# Mutating a nanobody against the minor capsid protein

Target, minor capsid protein: MQLSLYPKDPVNPTSITLNQKTATGQVGATKQLTASVEPSDADDKTVNWKSSADEVAKVDDTGLVTLVTAGHATITATTTNGLEATCAVTVSEAS

Starting nanobody binder, numbered sequentially along the chain: QVQLQESGGGLVQAGGSLRLSCTTSGRTSSIYAMSWFRQAPGEEREFVGAIIWSVDITYYADSVKGRFTISRDNAKNTFYLQMNSLKTEDTAVYYCAANTPGEGIYSADYVDYWGQGTQVTVSS

All structures and outcomes here are computed from models of the binding interface, not measured.

## 1. I52S/S54D

In the binder's CDR2, I52 rests against target T66, while S54 only grazes it. What happens with serine at 52 and aspartate at 54?

Prediction: The pair is computed to be strongly unfavorable, so the starting design remains the current lead. No reliable bound arrangement emerges. Losing isoleucine's nonpolar bulk may loosen the packing, though the added charge could also be responsible.

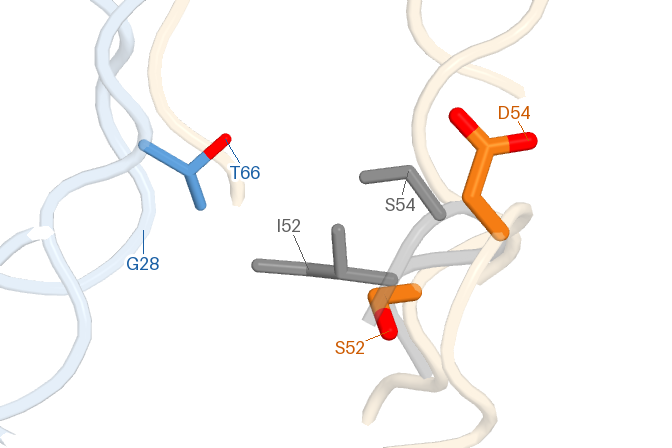
I52S/S54D overlaid on the earlier pose, with old side chains gray, new ones orange, and target G28 and T66 blue. In every panel, a dashed line is a polar contact in that particular model; the description keeps to bonds found in a majority of the models.

## 2. I52S/G102T

Binder I52 contacts target T66, and the backbone of G102 in CDR3 hydrogen bonds with target T30. How do serine and threonine fare in their places?

Prediction: This mutant is computed to be far less favorable than the current lead and cannot be placed confidently on the target. Threonine's branched side chain may restrict a backbone shape that glycine adopts easily, but its effect cannot be separated from that of I52S.

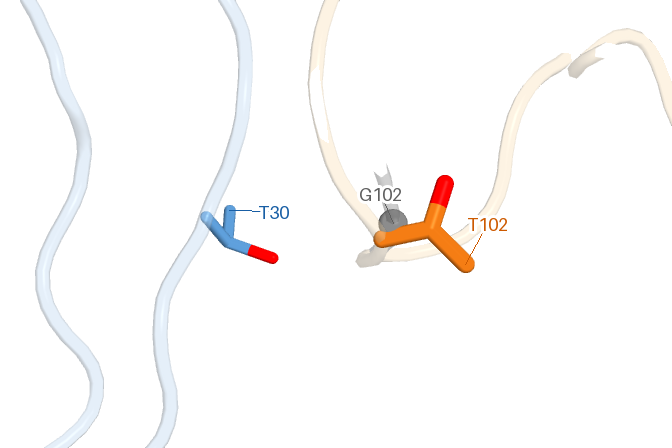
G102T overlaid on the earlier pose, beside target T30.

## 3. G102S/I105Y

Binder G102 pairs its backbone with that of target T30, and binder I105 lies against target G28. What follows from enlarging both CDR3 residues?

Prediction: The computed effect is highly unfavorable, with no dependable pose. Target G28 has no side chain, so packing there means approaching the backbone closely. Extra bulk at either binder position could obstruct that approach.

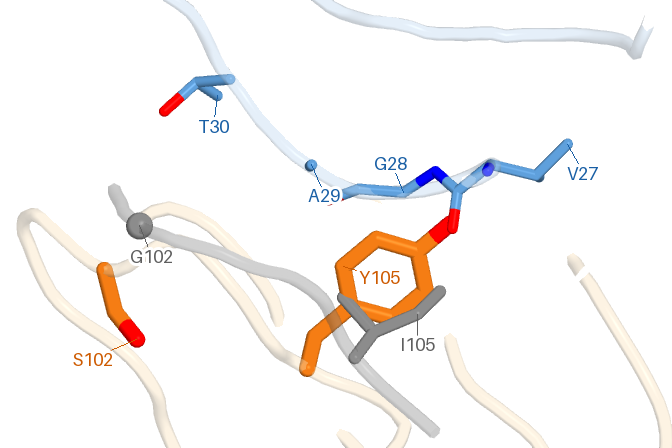
G102S/I105Y on the earlier pose, with target V27, G28, A29 and T30.

## 4. G104P/Y110E

Binder G104 brushes target G28 and A29, and binder Y110 lightly touches target Q26. What do proline and glutamate do at these marginal contacts?

Prediction: Together they are computed to be very unfavorable, and the binder's placement becomes uncertain. The faint original contacts do not explain so large a loss. One possibility is that proline's ring forces CDR3 into a different shape.

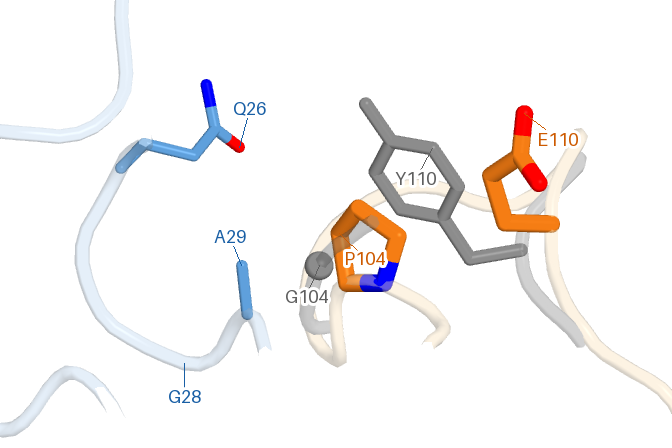
G104P/Y110E on the earlier pose, near target Q26, G28 and A29.

## 5. I52G/I57W/Y59W

Binder I52 and I57 meet target T66 and V68, respectively. Binder Y59 leans on target V27 and hydrogen bonds to the V68 backbone. How does redistributing bulk across CDR2 turn out?

Prediction: It is computed to be strongly unfavorable, yielding no credible complex. Glycine may leave a gap, while the tryptophans may be too large to settle against the target's valines.

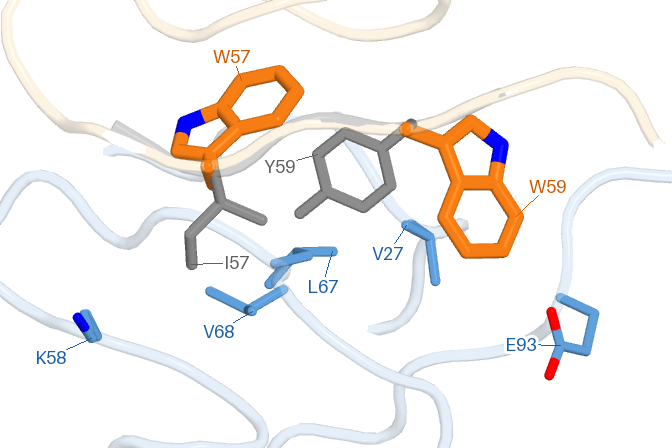
I57W/Y59W overlaid on the earlier pose, with target V27, K58, L67, V68 and E93.

## 6. Y32H/G104P/Y110E

In CDR1, binder Y32 hydrogen bonds to the backbone of target G28 and packs against G28, T30 and T66. Binder G104 skims target G28 and A29, and binder Y110 skims target Q26. What results when all three change?

Prediction: A strongly unfavorable result is computed, without a trustworthy pose. G104P/Y110E already fares this way in mutant 4, so the comparison shows only that Y32H does not rescue that pair.

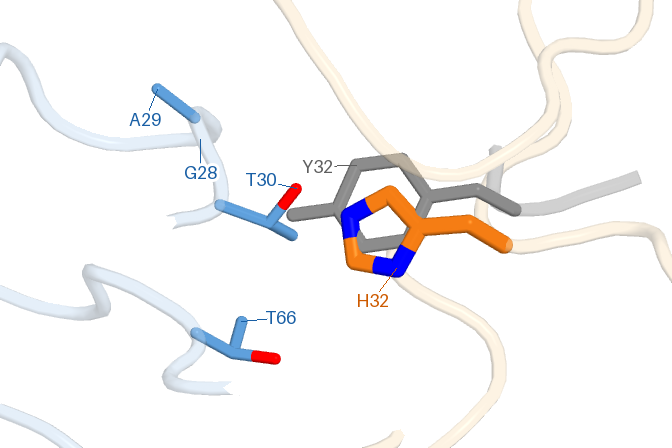
Y32H with target G28, A29, T30 and T66.

## 7. V55N/Y59D/Y106F

Binder V55 just reaches target K58. Binder Y59 contacts target V27 and the V68 backbone, while binder Y106 sits against target V27 and A94. What comes of a more polar CDR2 and a phenylalanine at 106?

Prediction: The combination is computed to be much less favorable, and its binding geometry is unresolved. Y59D is a plausible cause, since a short, charged side chain is a poor substitute for a ring against valine, but no mutation is tested alone.

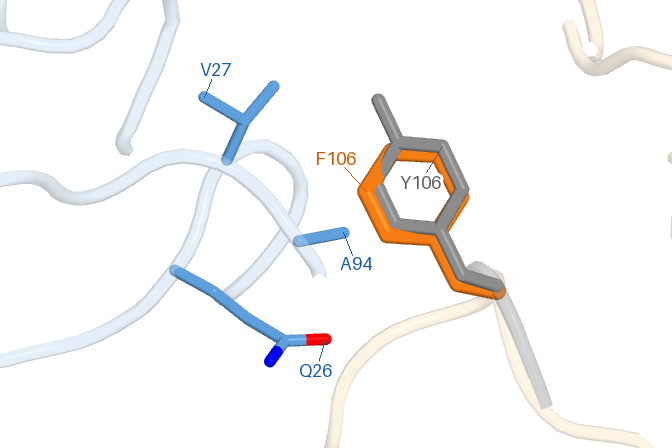
Y106F on the earlier pose, with target Q26, V27 and A94.

## 8. I57F/P101L/E103T

Binder I57 packs against target V68, and binder P101 against target T30. Binder E103 makes glancing contact with target Q26, A29 and K31. How does this set of replacements compare?

Prediction: Its computed effect is heavily unfavorable, leaving no reliable contacts to inspect. Replacing proline might relax the loop just where binder G102 meets the target, although either accompanying mutation could contribute.

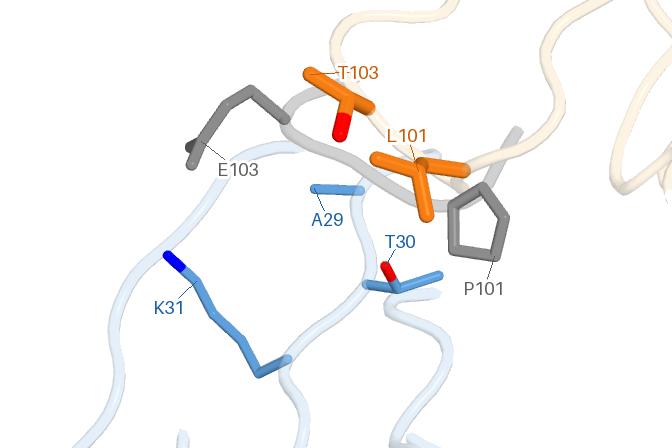
P101L/E103T on the earlier pose, beside target A29, T30 and K31.

## 9. I52N/G102L/Y106L

Binder I52 touches target T66, binder G102 hydrogen bonds with target T30, and binder Y106 covers target V27 and A94. What is the effect of an asparagine and two leucines?

Prediction: They are computed to be very unfavorable, with no convincing docked arrangement. Like mutants 2 and 3, this one puts a side chain at 102, which suggests a need for glycine without proving it. The starting design is still the current lead.

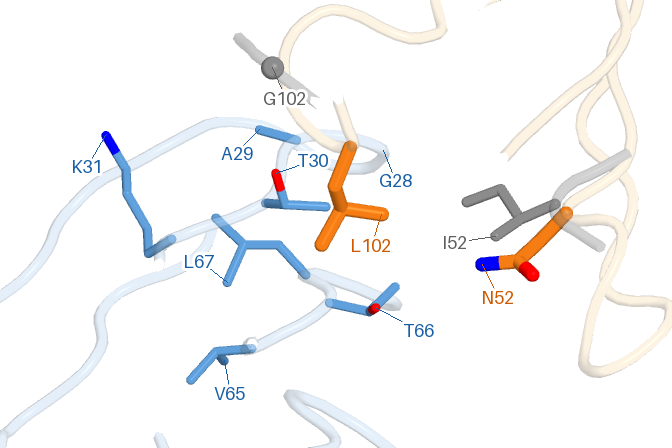
I52N/G102L on the earlier pose, with target residues including G28, T30 and T66.

## 10. Y32H

Binder Y32 lies against target G28, T30 and T66 and hydrogen bonds to the G28 backbone. What does histidine do here on its own?

Prediction: Y32H is computed to be favorable, and this mutant becomes the current lead. H32 keeps the hydrogen bond to target G28 and the packing against T30, but gives up tyrosine's other packing. Meanwhile, binder I52 gains contact with target G28. The smaller ring may preserve a useful polar interaction while letting its neighbor settle closer to the target strand.

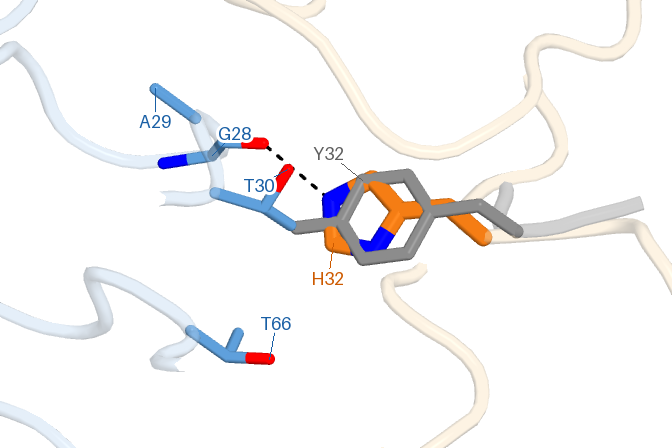
Y32H beside target G28, A29, T30 and T66.

## 11. H32V/Y59V/Y106R

In the current lead, H32 hydrogen bonds to target G28 and rests on T30. Binder Y59 now lacks a consistent contact, and binder Y106 meets target A94. How do two valines and an arginine perform?

Prediction: The mutant is computed to be unfavorable and is set aside. V32 still meets target T30 but cannot form a side-chain hydrogen bond. V59 grazes target V27, and R106 retains target A94.

Elsewhere, binder I52 trades target G28 for V68, binder S54 gains target K58, and binder E103 loses a salt bridge to target K31. The lost polar interactions may outweigh the new packing in this combination.

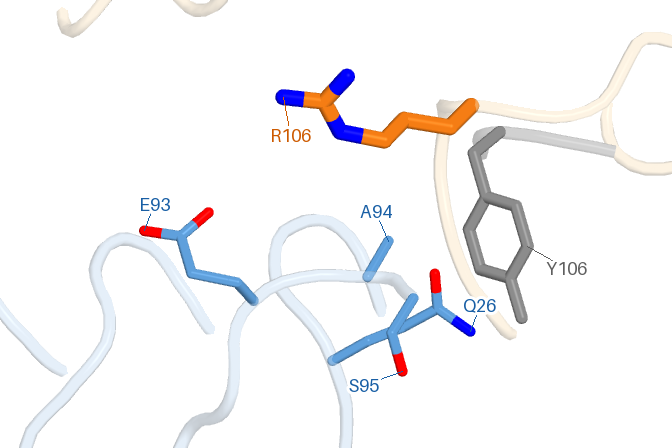
Y106R with target Q26, E93, A94 and S95.

## 12. S54T/Y59W/I105Q

Binder S54 lightly touches target K58 and T66, binder Y59 has no stable partner, and binder I105 packs against target G28. What happens with threonine, tryptophan and glutamine?

Prediction: The outcome is computed to be strongly unfavorable, and no pose is well supported. Glutamine may replace a snug nonpolar contact with an amide that lacks a partner. Tryptophan at 59, shared with mutant 5, is another suspect.

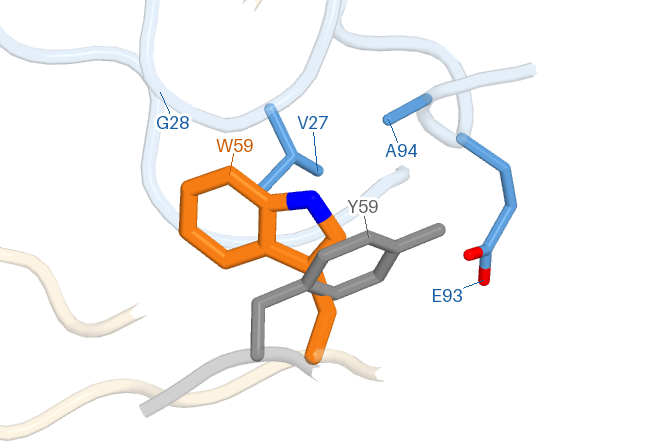
Y59W with target V27, G28, E93 and A94.

## 13. H32S/I52D/I105G

Binder H32, I52 and I105 all contact target G28, with the histidine also reaching target T30 and I52 reaching target T66. What follows from serine, aspartate and glycine at these sites?

Prediction: Compared with the current lead, this is computed to be far less favorable, with no secure placement. The mutations probably strip away packing around target G28, and aspartate could be costly to shield from water.

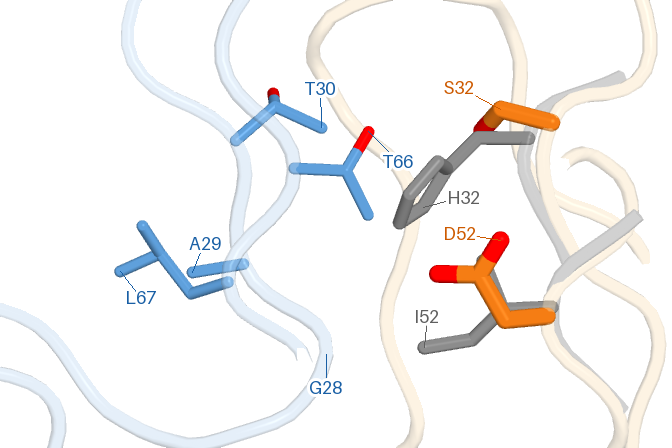
H32S/I52D on the earlier pose, with target G28, A29, T30, T66 and L67.

## 14. H32T/I52F/Y106F

Binder H32 hydrogen bonds to target G28 and touches T30. Binder I52 spans target G28 and T66, and binder Y106 rests on target A94. How do a threonine and two phenylalanines compare?

Prediction: A favorable change is computed, and all three mutations pass into the current lead. T32 loses the hydrogen bond and only brushes target T30 and T66. However, F52 spreads across target V27, G28, T66 and V68, and F106 reaches target V27 as well as A94.

Binder S54 gains packing against target K58. Binder Y110 and the backbone of binder E103 hydrogen bond to target Q26, while the salt bridge to target K31 disappears. Broader nonpolar packing and the new hydrogen bonds plausibly repay the losses, though no single mutation can take the credit.

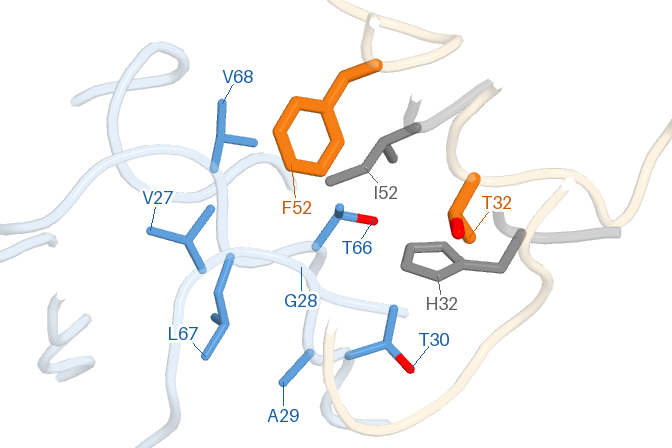
H32T/I52F with target residues including V27, G28, T30, T66 and V68.

## 15. E103W/G104S/Y110T

Binder Y110 and the E103 backbone hydrogen bond to target Q26, while binder G104 skims the target from Q26 to A29. What does changing this part of CDR3 do?

Prediction: It is computed to be highly unfavorable, and the binder shifts. W103 only grazes target G28 and A29, and T110 has no lasting contact. S104 hydrogen bonds to the backbone of target V27, binder I105 forms a backbone hydrogen bond with target G28, and binder V55 meets target T66. These gains apparently cannot offset losing the bonds to target Q26 and the packing of binder F52 against target V27 and V68.

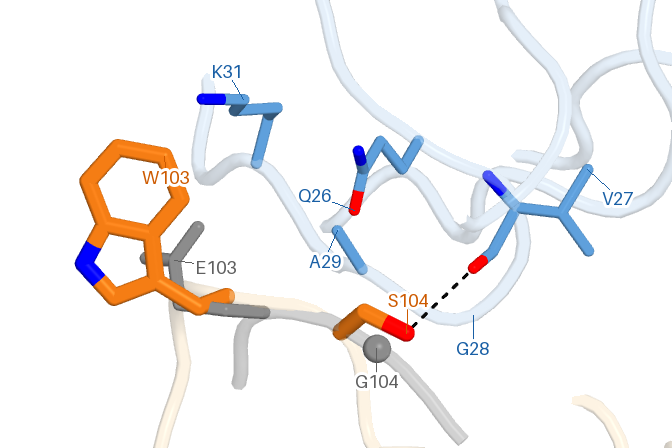
E103W/G104S with target Q26, V27, G28, A29 and K31.

## 16. V55E

In the current lead, V55 sits against target V68. What is the effect of a negatively charged side chain here?

Prediction: This single mutation is computed to be strongly unfavorable. E55 leaves target V68 to pack against target K58 and form a salt bridge with it. Binder S54 loses its contact with that lysine, and binder Y59 gains a hydrogen bond to target T69. The charge pair may simply not repay the lost nonpolar contact and the cost of drawing glutamate out of water.

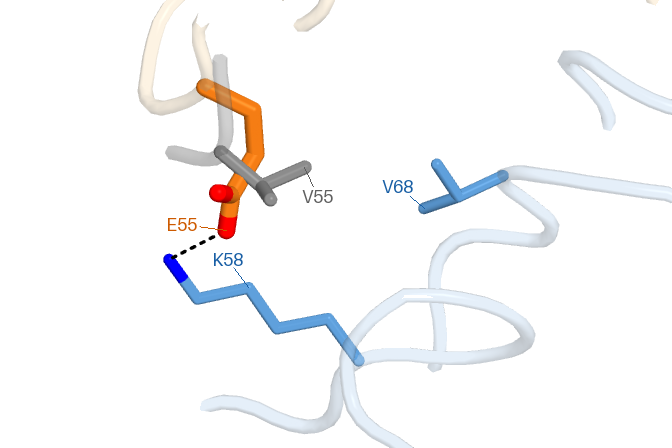
V55E with target K58 and V68.

## 17. Y59F/E103I

Binder Y59, in the current lead, packs against target V27 and hydrogen bonds to the V68 backbone. The backbone of binder E103 bonds to target Q26. What if both side chains become nonpolar?

Prediction: The computed result is very unfavorable. F59 packs against target V27 and V68 but has no hydroxyl to bond with. I103 merely brushes target G28 and A29, and neither it nor binder Y110 bonds to target Q26. Losing these hydrogen bonds probably costs more than the added packing returns.

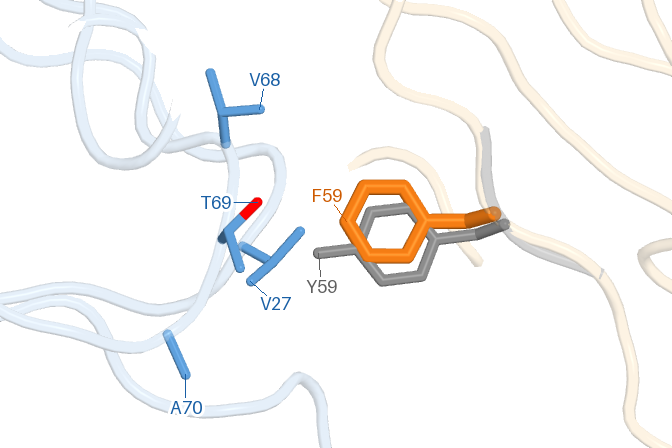
Y59F with target V27, V68, T69 and A70.

## 18. F52I/V55W

Binder F52 covers target V27, G28, T66 and V68, and binder V55 also touches target V68. What happens when the aromatic bulk moves from 52 to 55?

Prediction: The pair is computed to be favorable and is carried into the current lead. The pose shifts, with I52 packing only against target T66 and W55 lying across target K58, V59, D60 and T66. Binder T32 gains packing with target T30, and binder I57 with target K58. Binder S54 and P101 lose their packing, and binder E103 its bond to target Q26.

Tryptophan's broad ring may suit this strand surface, including the lysine's hydrocarbon stem, although its contribution is not isolated from that of F52I.

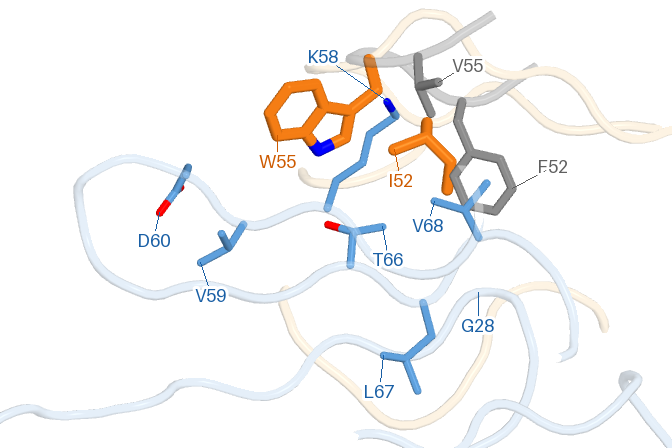
F52I/V55W with target residues including K58, V59, D60, T66 and V68.

## 19. P101Q/I105S/Y110L

Binder P101 now only grazes target T30, binder I105 rests on target G28, and binder Y110 hydrogen bonds to target Q26. How do glutamine, serine and leucine fare?

Prediction: They are computed to be strongly unfavorable, so the current lead stands. With no reliable pose, the cause is uncertain, but serine offers little packing surface and leucine cannot reproduce tyrosine's hydrogen bond.

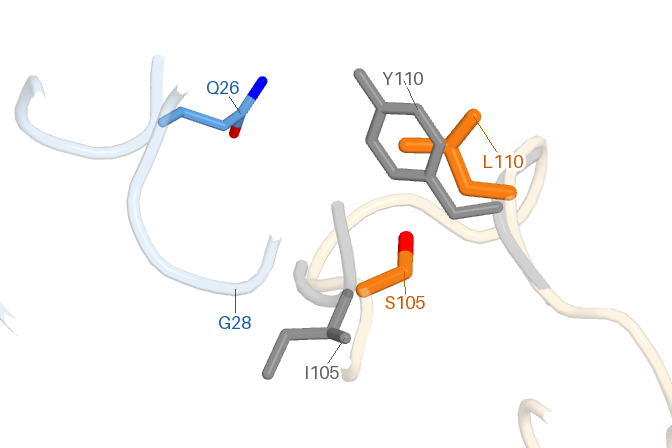
I105S/Y110L on the earlier pose, beside target Q26 and G28.

## What the predictions favor

The best design overall is mutant 18, computed to be far more favorable than the start, from which it differs by Y32T/V55W/Y106F.

Final sequence: QVQLQESGGGLVQAGGSLRLSCTTSGRTSSITAMSWFRQAPGEEREFVGAIIWSWDITYYADSVKGRFTISRDNAKNTFYLQMNSLKTEDTAVYYCAANTPGEGIFSADYVDYWGQGTQVTVSS

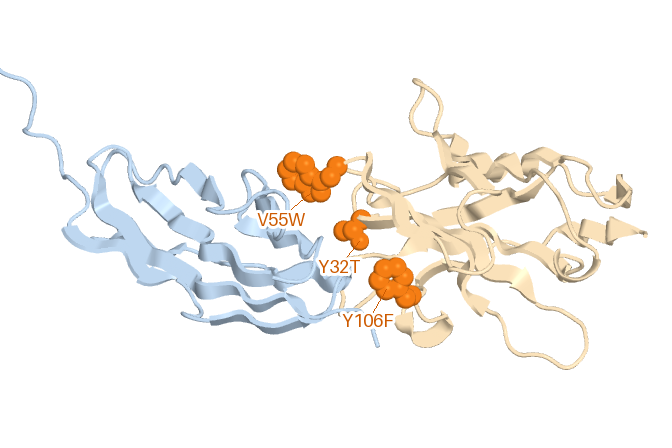
The whole final complex, with the target pale blue, the binder pale orange and the side chains that differ from the start as orange spheres.

The predictions favor nonpolar packing supported by hydrogen bonds, several of them to the target's backbone. In the binder's CDR2, that means isoleucine or phenylalanine at 52 against target T66. Paired with I52, tryptophan at 55 covers target K58 to D60, while isoleucine at 57 meets target K58 and V68. Tyrosine at 59 offers a ring for target V27 and a hydroxyl for the V68 backbone.

In CDR3, the favored residues are glycine at 102 for backbone bonding with target T30, isoleucine at 105 against target G28, an aromatic ring at 106 over target V27 and A94, and tyrosine at 110 for a hydrogen bond to target Q26. In CDR1, position 32 can be smaller than tyrosine: histidine is favorable alone, and threonine in combination.

The clearest thing to avoid is glutamate at binder position 55, despite its modelled salt bridge. The predictions also disfavor mutants with small or polar residues at 52 or 105, or with replacements for binder Y59, Y110 or any residue from P101 to G104. Those warnings are less certain, because each rests on mutations made together.